The starting design is a nanobody against human ADP-ribosylation factor 5, a small GTPase of membrane traffic.

Target sequence: GLTVSALFSRIFGKKQMRILMVGLDAAGKTTILYKLKLGEIVTTIPTIGFNVETVEYKNICFTVWDVGGQDKIRPLWRHYFQNTQGLIFVVDSNDRERVQESADELQKMLQEDELRDAVLLVFANKQDMPNAMPVSELTDKLGLQHLRSRTWYVQATCATQGTGLYDGLDWLSHELSKR

Starting nanobody: DVQLVESGGGLVQAGGSLRVSCAASGRTSDIFAMGWFRQAPGKEREFVAAIFWLSGSTYYADSVKGRFTISRDSAKNTVYLQMNSLKPEDTAVYYCAAATGGRGYFPKDEEIYDYWGQGTQVTVSS

Co-folded model of the target and the binder:
């Protein structure tokens, strides 16, 4: 079957890189990380309210945390922006009440100078839910059509079933291989 | 510089079946997904089906689910659309499209597909 190794073989010869995976709590980030079976997940807690999960896979460091929360912890995020080539933003497609908060957090991340060149993959997660926002609606609400210079892509996923995860990562690997 | 050539269109009676093909040539290693769109006279072009090249994952418009099947032959760089239980409203020019990069959302956003074929006519008589 298809594996992360097969998908990312295109970029294994490149320099060490980080791929960030972020989004609001309960969006499904931890489920995605475990579904990818990348190896040992190491949890770091730089301060109360900021939990970071990291897994090393060949030349790639996957780093995961919840966005939102207190402004005072945001400066600590910048430690993890170095060498970041890919940004995966996970959104709960069924959480209409917090979609604007997700959009606001995404825009803040995209304004960071150290992330200006990162390729953006959005996982529109929980698309199996009957009232989930269609991907086109989510794309509009996140404001992605207004990004002029950013490479971005939205993939429908169901993390618990693993659906769409490898397709999104295939796109990401393809885009990163061009750099 | 990917070239896409559709074939297999034609006239078929309602309830019948037809298979269209799209052969890709050129820099085909850049393709991560291929799809089919269709345009009926006087209407906007609409999504029909798509397939990821590596994984084989398939996606369908609601109007064709259960009736159409998209598949690929990696050795021939060819994608197929098997159309069963055809209806007069399926009458359209069917376009093959390939995605090698770009930006947008998959599979319905036409902007993610940067190469297009010339189209093949499918006509379903009542």
């Amino acid at each position: 079957g298809l594996t992360v190794s097969a998908l990312f073989s295109r970029i294994f010869g490149k320099k060490q890189m980080r791929i960030l995976m972020v989004g609001l709590d309960a969006a499904g980030k931890t489920t995605i990380l475990y579904k990818l079976k990348l190896g040992e997940i190491v949890t770091t807690i730089p301060t109360i309210g900021f939990n970071v999960e990291t897994v090393e896979y060949k030349n790639i460091c996957f780093t995961v945390w919840d966005v939102g929360g207190q402004d005072k912890i945001r400066p600590l995020w910048r430690h993890y922006f170095q060498n970041t080539q890919g940004l995966i933003f996970v959104v709960d497609s069924n959480d209409r009440e917090r979609v604007q908060e997700s959009a606001d957090e995404l825009q803040k991340m995209l304004q960071e100078d150290e992330l200006r060149d990162a390729v953006l993959l959005v996982f529109a997660n929980k698309q199996d839910m009957p009232n989930a926002m269609p991907v086109s609606e989510l794309t509009d609400k996140l404001g992605l059509q207004h990004l002029r210079s950013r490479t971005w892509y939205v993939q429908a996923t169901c993390a618990t079933q693993g659906t769409g995860l490898y397709d999104g990562l295939d796109w990401l690997s393809h885009e990163l291989s061009k750099r | 510089d990917v070239q896409l050539v559709e074939s297999g269109g034609g006239l078929v009676q309602a309830g019948g079946s037809l298979r269209v093909s799209c052969a890709a040539s050129g820099r085909t290693s850049d393709i991560f997904a291929m799809g089919w769109f269709r345009q009926a006279p006087g209407k906007e072009r609409e999504f029909v089906a798509a397939i990821f090249w590596l994984s084989g994952s398939t996606y369908y418009a609601d109007s064709v689910k259960g009736r159409f099947t998209i598949s690929r032959d990696s050795a021939k760089n060819t994608v197929y659309l098997q159309m069963n239980s055809l209806k007069p409203e399926d009458t359209a020019v069917y376009y093959c499209a390939a995605a090698t990069g770009g930006r947008g959302y998959f599979p319905k956003d036409e902007e993610i597909y940067d190469y297009w074929g010339q189209g093949t006519q499918v006509t379903v008589s009542s």

All structures and outcomes here are computed predictions, untested by experiment. Residues are numbered sequentially along each chain, not by an antibody scheme.

The binder's CDR3 loop lies along the target strand running from W152 to Q155. CDR2 gathers around target D167, and CDR1 meets W171 and H174 farther along the same helix. Each candidate carries mutations in the binder and is compared with the parent sequence, the best design so far.

Problem: Binder Y105 rests against target V135, S136, T139 and V154. Is Y to G at position 105 likely to make the binder stickier?

Solution: No, it is predicted to be far less sticky, with no reliable placement on the target. Glycine probably leaves this partly nonpolar patch uncovered.

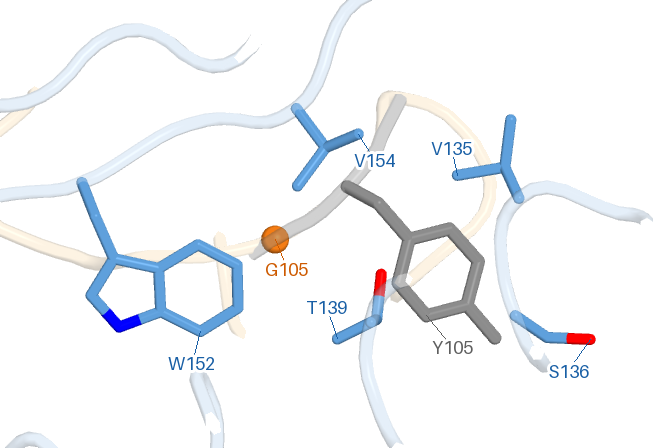
Y to G at position 105, with the old side chain gray, the new residue orange, and target V135, S136, T139 and V154 blue. Here and below, any dashes link polar atoms that lie close in one sampled model; the text goes by what most predictions agree on, which may be fewer bonds.

Problem: Binder F52 lies against target D167, and Y105 covers the V135 patch. Would a candidate with F to Y at position 52 and Y to F at position 105 be expected to bind less well than the parent sequence?

Solution: No, about as well in the prediction, so the parent stays. F105 covers the same patch, and Y52 adds hydrogen bonds to target Y153 and Q155. Binder S57 and Y59 lose theirs to D167, perhaps cancelling the benefit.

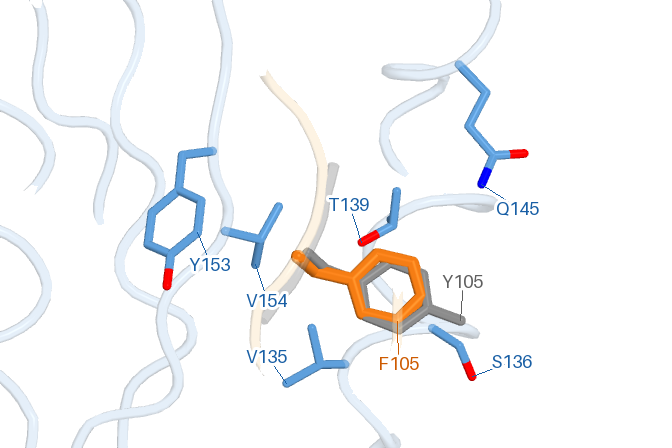
Y to F at position 105, beside target V135, S136, T139 and V154.

Problem: Binder G104 pairs backbone to backbone with target W152 and V154. Gain, loss or no change from G to K at position 104?

Solution: A large predicted loss, with no dependable binding arrangement. Such close pairing probably leaves little room for a long side chain.

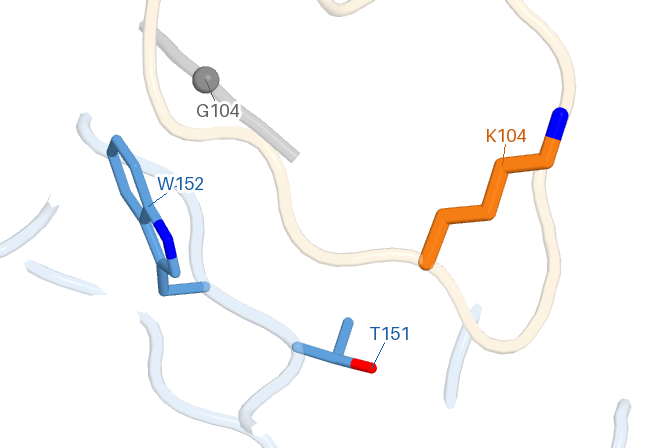
G to K at position 104, overlaid on the parent's pose near target T151 and W152.

Problem: The backbone of binder T100 hydrogen-bonds to target K178. Is T to A at position 100 likely to make the binder stickier?

Solution: No, it is predicted to be less sticky. A100 keeps that bond, so the contacts do not explain the decline.

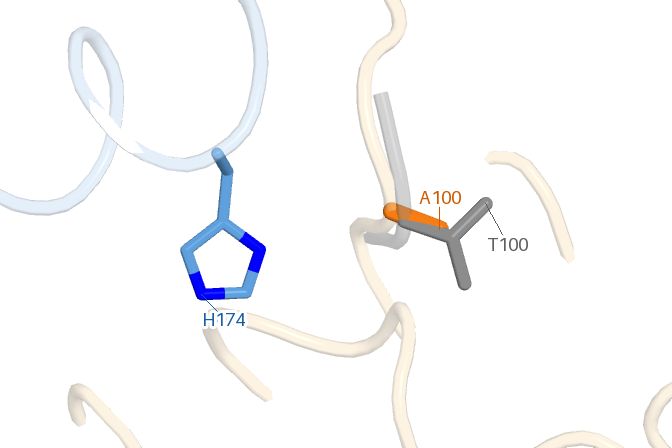
T to A at position 100, near target H174.

Problem: Binder F106 leans on target Y153 and shares a backbone hydrogen bond with V154. Would F to T at position 106 weaken predicted binding?

Solution: Yes, predicted binding is far weaker, and the binder's placement becomes uncertain. Small, polar threonine is probably a poor partner for the Y153 ring.

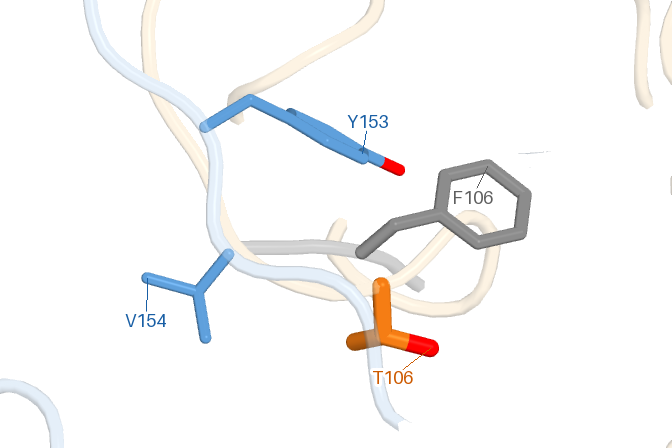
F to T at position 106, beside target Y153 and V154.

Problem: Binder D30 bonds through its backbone to target H174, and F106 meets target Y153 and V154. Binder R103 lies on target W152 and hydrogen-bonds to the backbone of L147, R148 and R150. Gain, loss or no change from D to Y at position 30, R to I at position 103 and F to Y at position 106?

Solution: A large predicted loss, with no convincing complex. Isoleucine cannot supply arginine's side-chain hydrogen bonds, though any of the mutations could be responsible.

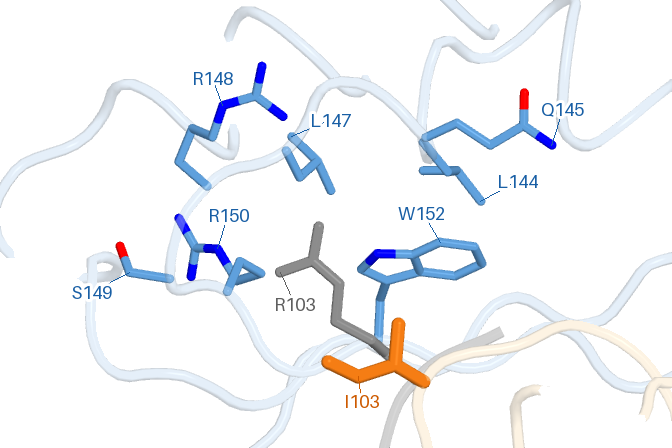
R to I at position 103, near target L147, R148, R150 and W152.

Problem: Binder S55 hydrogen-bonds to target D167, G102 grazes target T151, W152, W171 and E175, and F106 sits on target Y153. Are S to Y at position 55, G to S at position 102 and F to M at position 106 likely to make the binder stickier?

Solution: No, it is modelled as far less sticky and lacks a trustworthy pose. Enlarging two small residues may crowd the interface, but the effects cannot be separated.

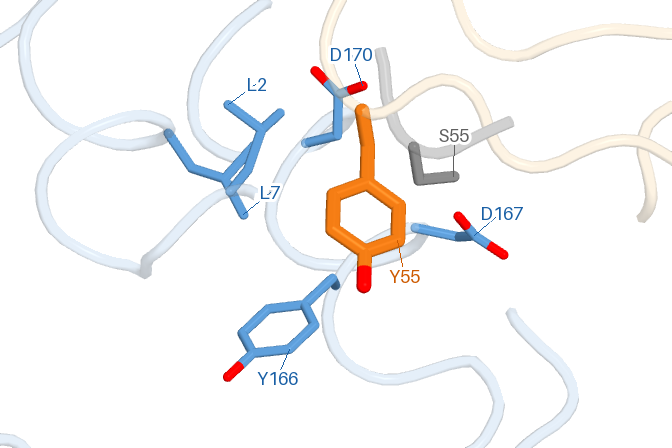
S to Y at position 55, near target L2, Y166, D167 and D170.

Problem: Binder F106 touches target Y153 with its ring and V154 with its backbone. Would a candidate with F to V at position 106 be expected to bind less well than the parent sequence?

Solution: Yes, it is predicted to bind less well. V106 keeps the backbone bond but loses the Y153 contact, suggesting that valine is too short.

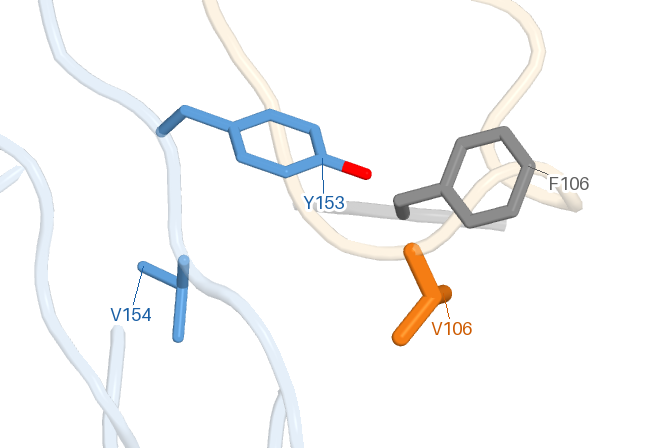
F to V at position 106, beside target Y153 and V154.

Problem: Binder R103 lies across target W152 and bonds to the backbone of L147, R148 and R150. Gain, loss or no change from R to Y at position 103?

Solution: A predicted loss. Y103 still touches W152, but the loop hydrogen bonds vanish. New packing of binder F52 against target D170 and binder Y59 against D167 does not compensate. Arginine's several hydrogen-bond donors probably suit the loop's carbonyls better.

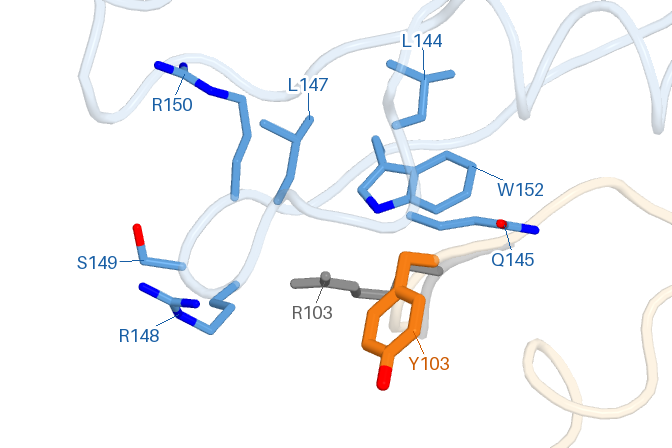
R to Y at position 103, near target L147, R148, R150 and W152.

Problem: Binder F106 contacts target Y153 and pairs with the V154 backbone. Is F to I at position 106 likely to make the binder stickier?

Solution: Yes, it is predicted to be stickier, and this candidate becomes the parent sequence. I106 keeps the Y153 contact, although its backbone bond disappears, as does the bond from binder S57 to target D167. Greater nonpolar reach may explain why isoleucine outdoes valine and threonine, but the contacts do not explain its edge over phenylalanine.

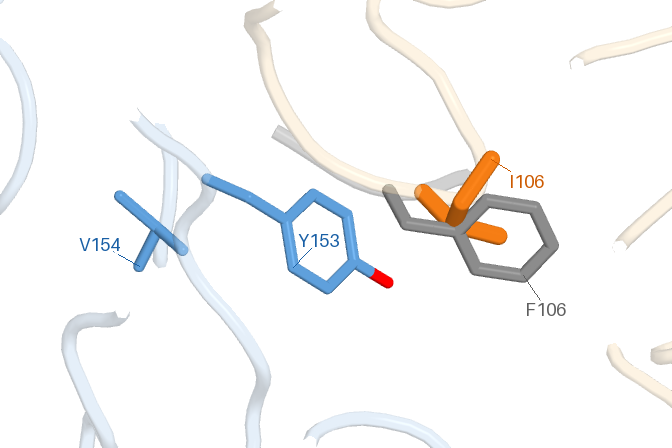
F to I at position 106, beside target Y153 and V154.

Problem: In this parent, binder F32 touches target W171 and H174, F52 meets target D167, and Y105 covers the V135 patch. Would F to L at position 32, F to Y at position 52 and Y to F at position 105 weaken predicted binding?

Solution: Yes, predicted binding is far weaker. No reliable pose emerges, so the contacts cannot single out a cause.

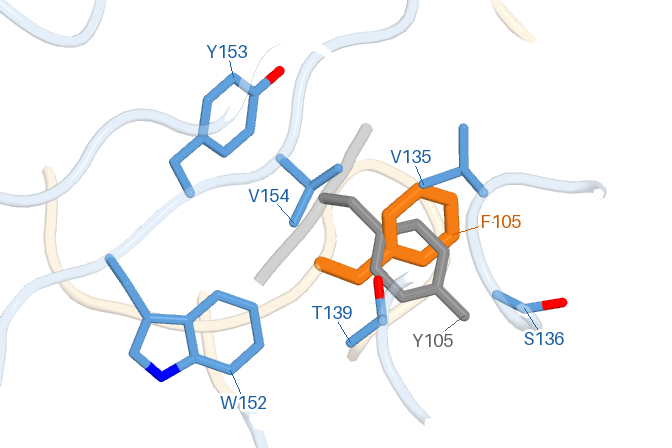
Y to F at position 105, among target V135, S136, T139, W152 and V154.

Problem: Binder Y105 still rests on target V135, S136, T139 and V154. Gain, loss or no change from Y to F at position 105 alone?

Solution: A large predicted loss, leaving the binder without a clear placement. The same mutation is tolerated in the earlier candidate carrying Y52 and F106, so the need for the hydroxyl seems to depend on the rest of the binder.

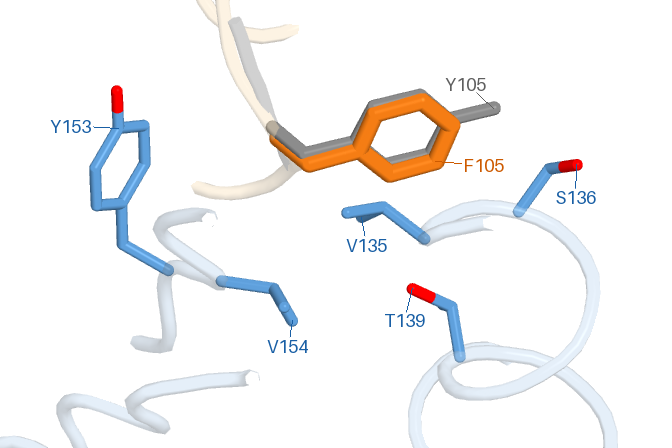
Y to F at position 105, near target V135, S136, T139, Y153 and V154.

Problem: Binder F52 lies against target D167, while Y59 now only brushes target Q155. Are F to Y at position 52 and Y to S at position 59 likely to make the binder stickier?

Solution: Yes, it is modelled as stickier, and both mutations join I106 in the parent sequence. Y52 touches D167 and Q155 and hydrogen-bonds to the latter, while S59 has no lasting contact. Binder L54 picks up target Y166, and S55 gains a backbone bond to D167, but binder F32 and T100 release target H174 and K178, respectively. The Y52 hydroxyl plausibly helps, though its effect is not isolated.

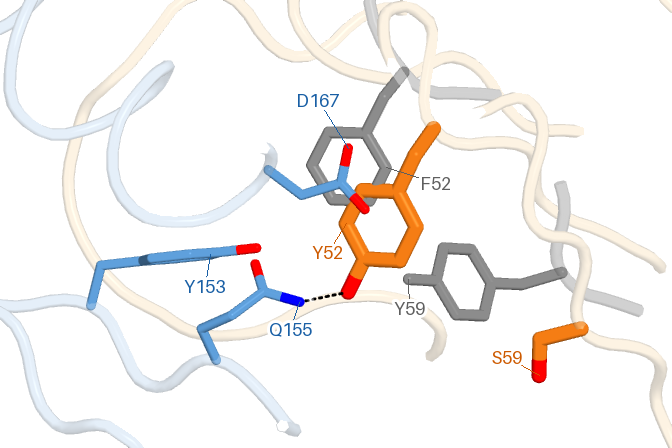
F to Y at position 52 and Y to S at position 59, near target Y153, Q155 and D167.

Problem: Binder I31 has no consistent target contact, F32 now rests on target Y153 and W171, and S57 skims target D167. Would a candidate with I to L at position 31, F to Y at position 32 and S to G at position 57 be expected to bind less well than the parent sequence?

Solution: Yes, far less well in the prediction, which finds no credible pose. A hydroxyl may fit poorly among the target's rings, or glycine may loosen CDR2, but no mutation can be blamed alone.

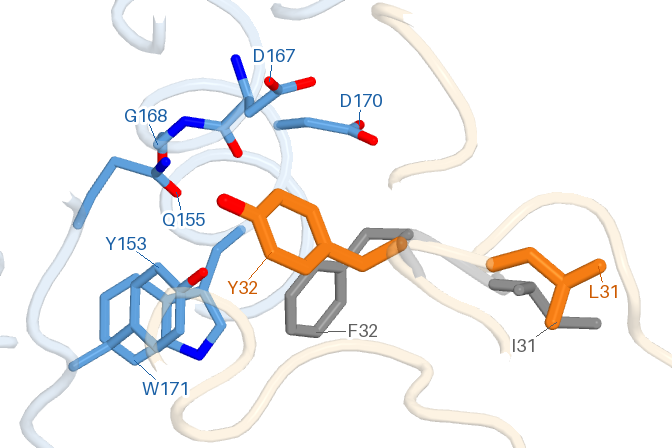
F to Y at position 32 and I to L at position 31, overlaid on the parent's pose near target Y153, D170 and W171.

Problem: Binder F32 touches target Y153 and W171, S59 has no regular partner, and I106 meets Y153. Gain, loss or no change from F to L at position 32, S to Y at position 59 and I to F at position 106?

Solution: A large predicted gain, making this the parent sequence. L32 nestles against target D170 and W171, Y59 hydrogen-bonds to target Q155 and D167, and F106 touches Y153 and restores the V154 backbone bond. Binder D30, Y52 and S57 gain bonds to target H174, Y153 and D167, respectively. Binder L54 leaves target L7 and Y166, and S55 loses its backbone bond to D167. The richer hydrogen-bond network probably helps, with credit going to the mutations as a set.

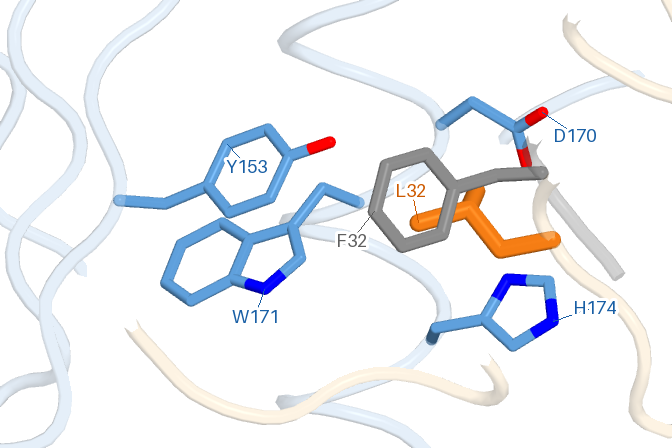
F to L at position 32, near target Y153, D170, W171 and H174.

Problem: Binder I31 has no stable contact, and L32 touches target D170 and W171. Binder Y52 bonds to target Y153 and Q155 and lies against D167. Are I to L at position 31, L to I at position 32 and Y to V at position 52 likely to make the binder stickier?

Solution: No, it is predicted to be far less sticky, with no dependable placement. Valine cannot make tyrosine's side-chain hydrogen bonds, although the altered branching at 31 and 32 may also matter.

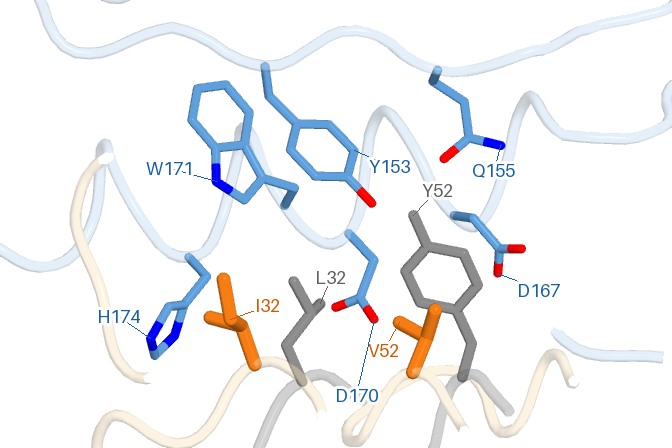
Y to V at position 52 and L to I at position 32, near target Y153, Q155, D167 and W171.

The best design overall is the parent carrying L32, Y52, Y59 and F106. It differs from the start only by F to L at position 32 and F to Y at position 52, yet is predicted to bind far better.

Final sequence: DVQLVESGGGLVQAGGSLRVSCAASGRTSDILAMGWFRQAPGKEREFVAAIYWLSGSTYYADSVKGRFTISRDSAKNTVYLQMNSLKPEDTAVYYCAAATGGRGYFPKDEEIYDYWGQGTQVTVSS

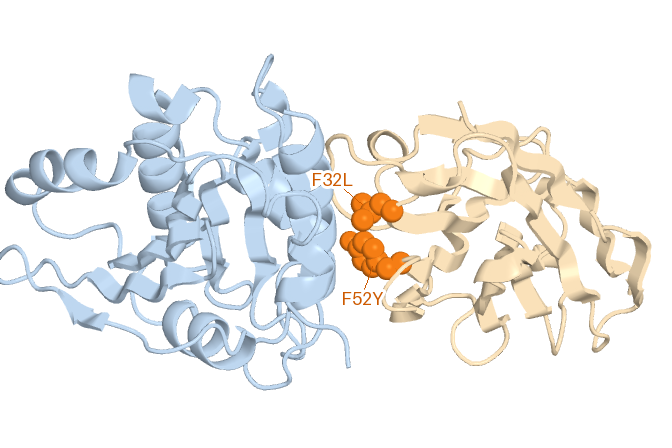
The whole final complex, with the target pale blue, the binder pale orange and the changed side chains, L32 and Y52, as orange spheres.

The predictions favor a CDR3 fitted closely to the target's W152 to V154 strand. That means arginine at 103 for the neighboring loop's backbone, glycine at 104 for strand pairing, and tyrosine at 105 over target V135, S136, T139 and V154. Position 106 suits a nonpolar side chain that reaches target Y153, either phenylalanine or, in the starting background, isoleucine.

Around target Y153, Q155 and D167, they favor hydroxyl groups, supplied by binder Y52, S55, S57 and Y59. In that setting, leucine at 32 suits target D170 and W171.

They disfavor alanine at 100, tyrosine at 103, lysine at 104, glycine at 105, and valine or threonine at 106. Phenylalanine at 105 is risky, so even a conservative mutation should be judged in the sequence that will carry it.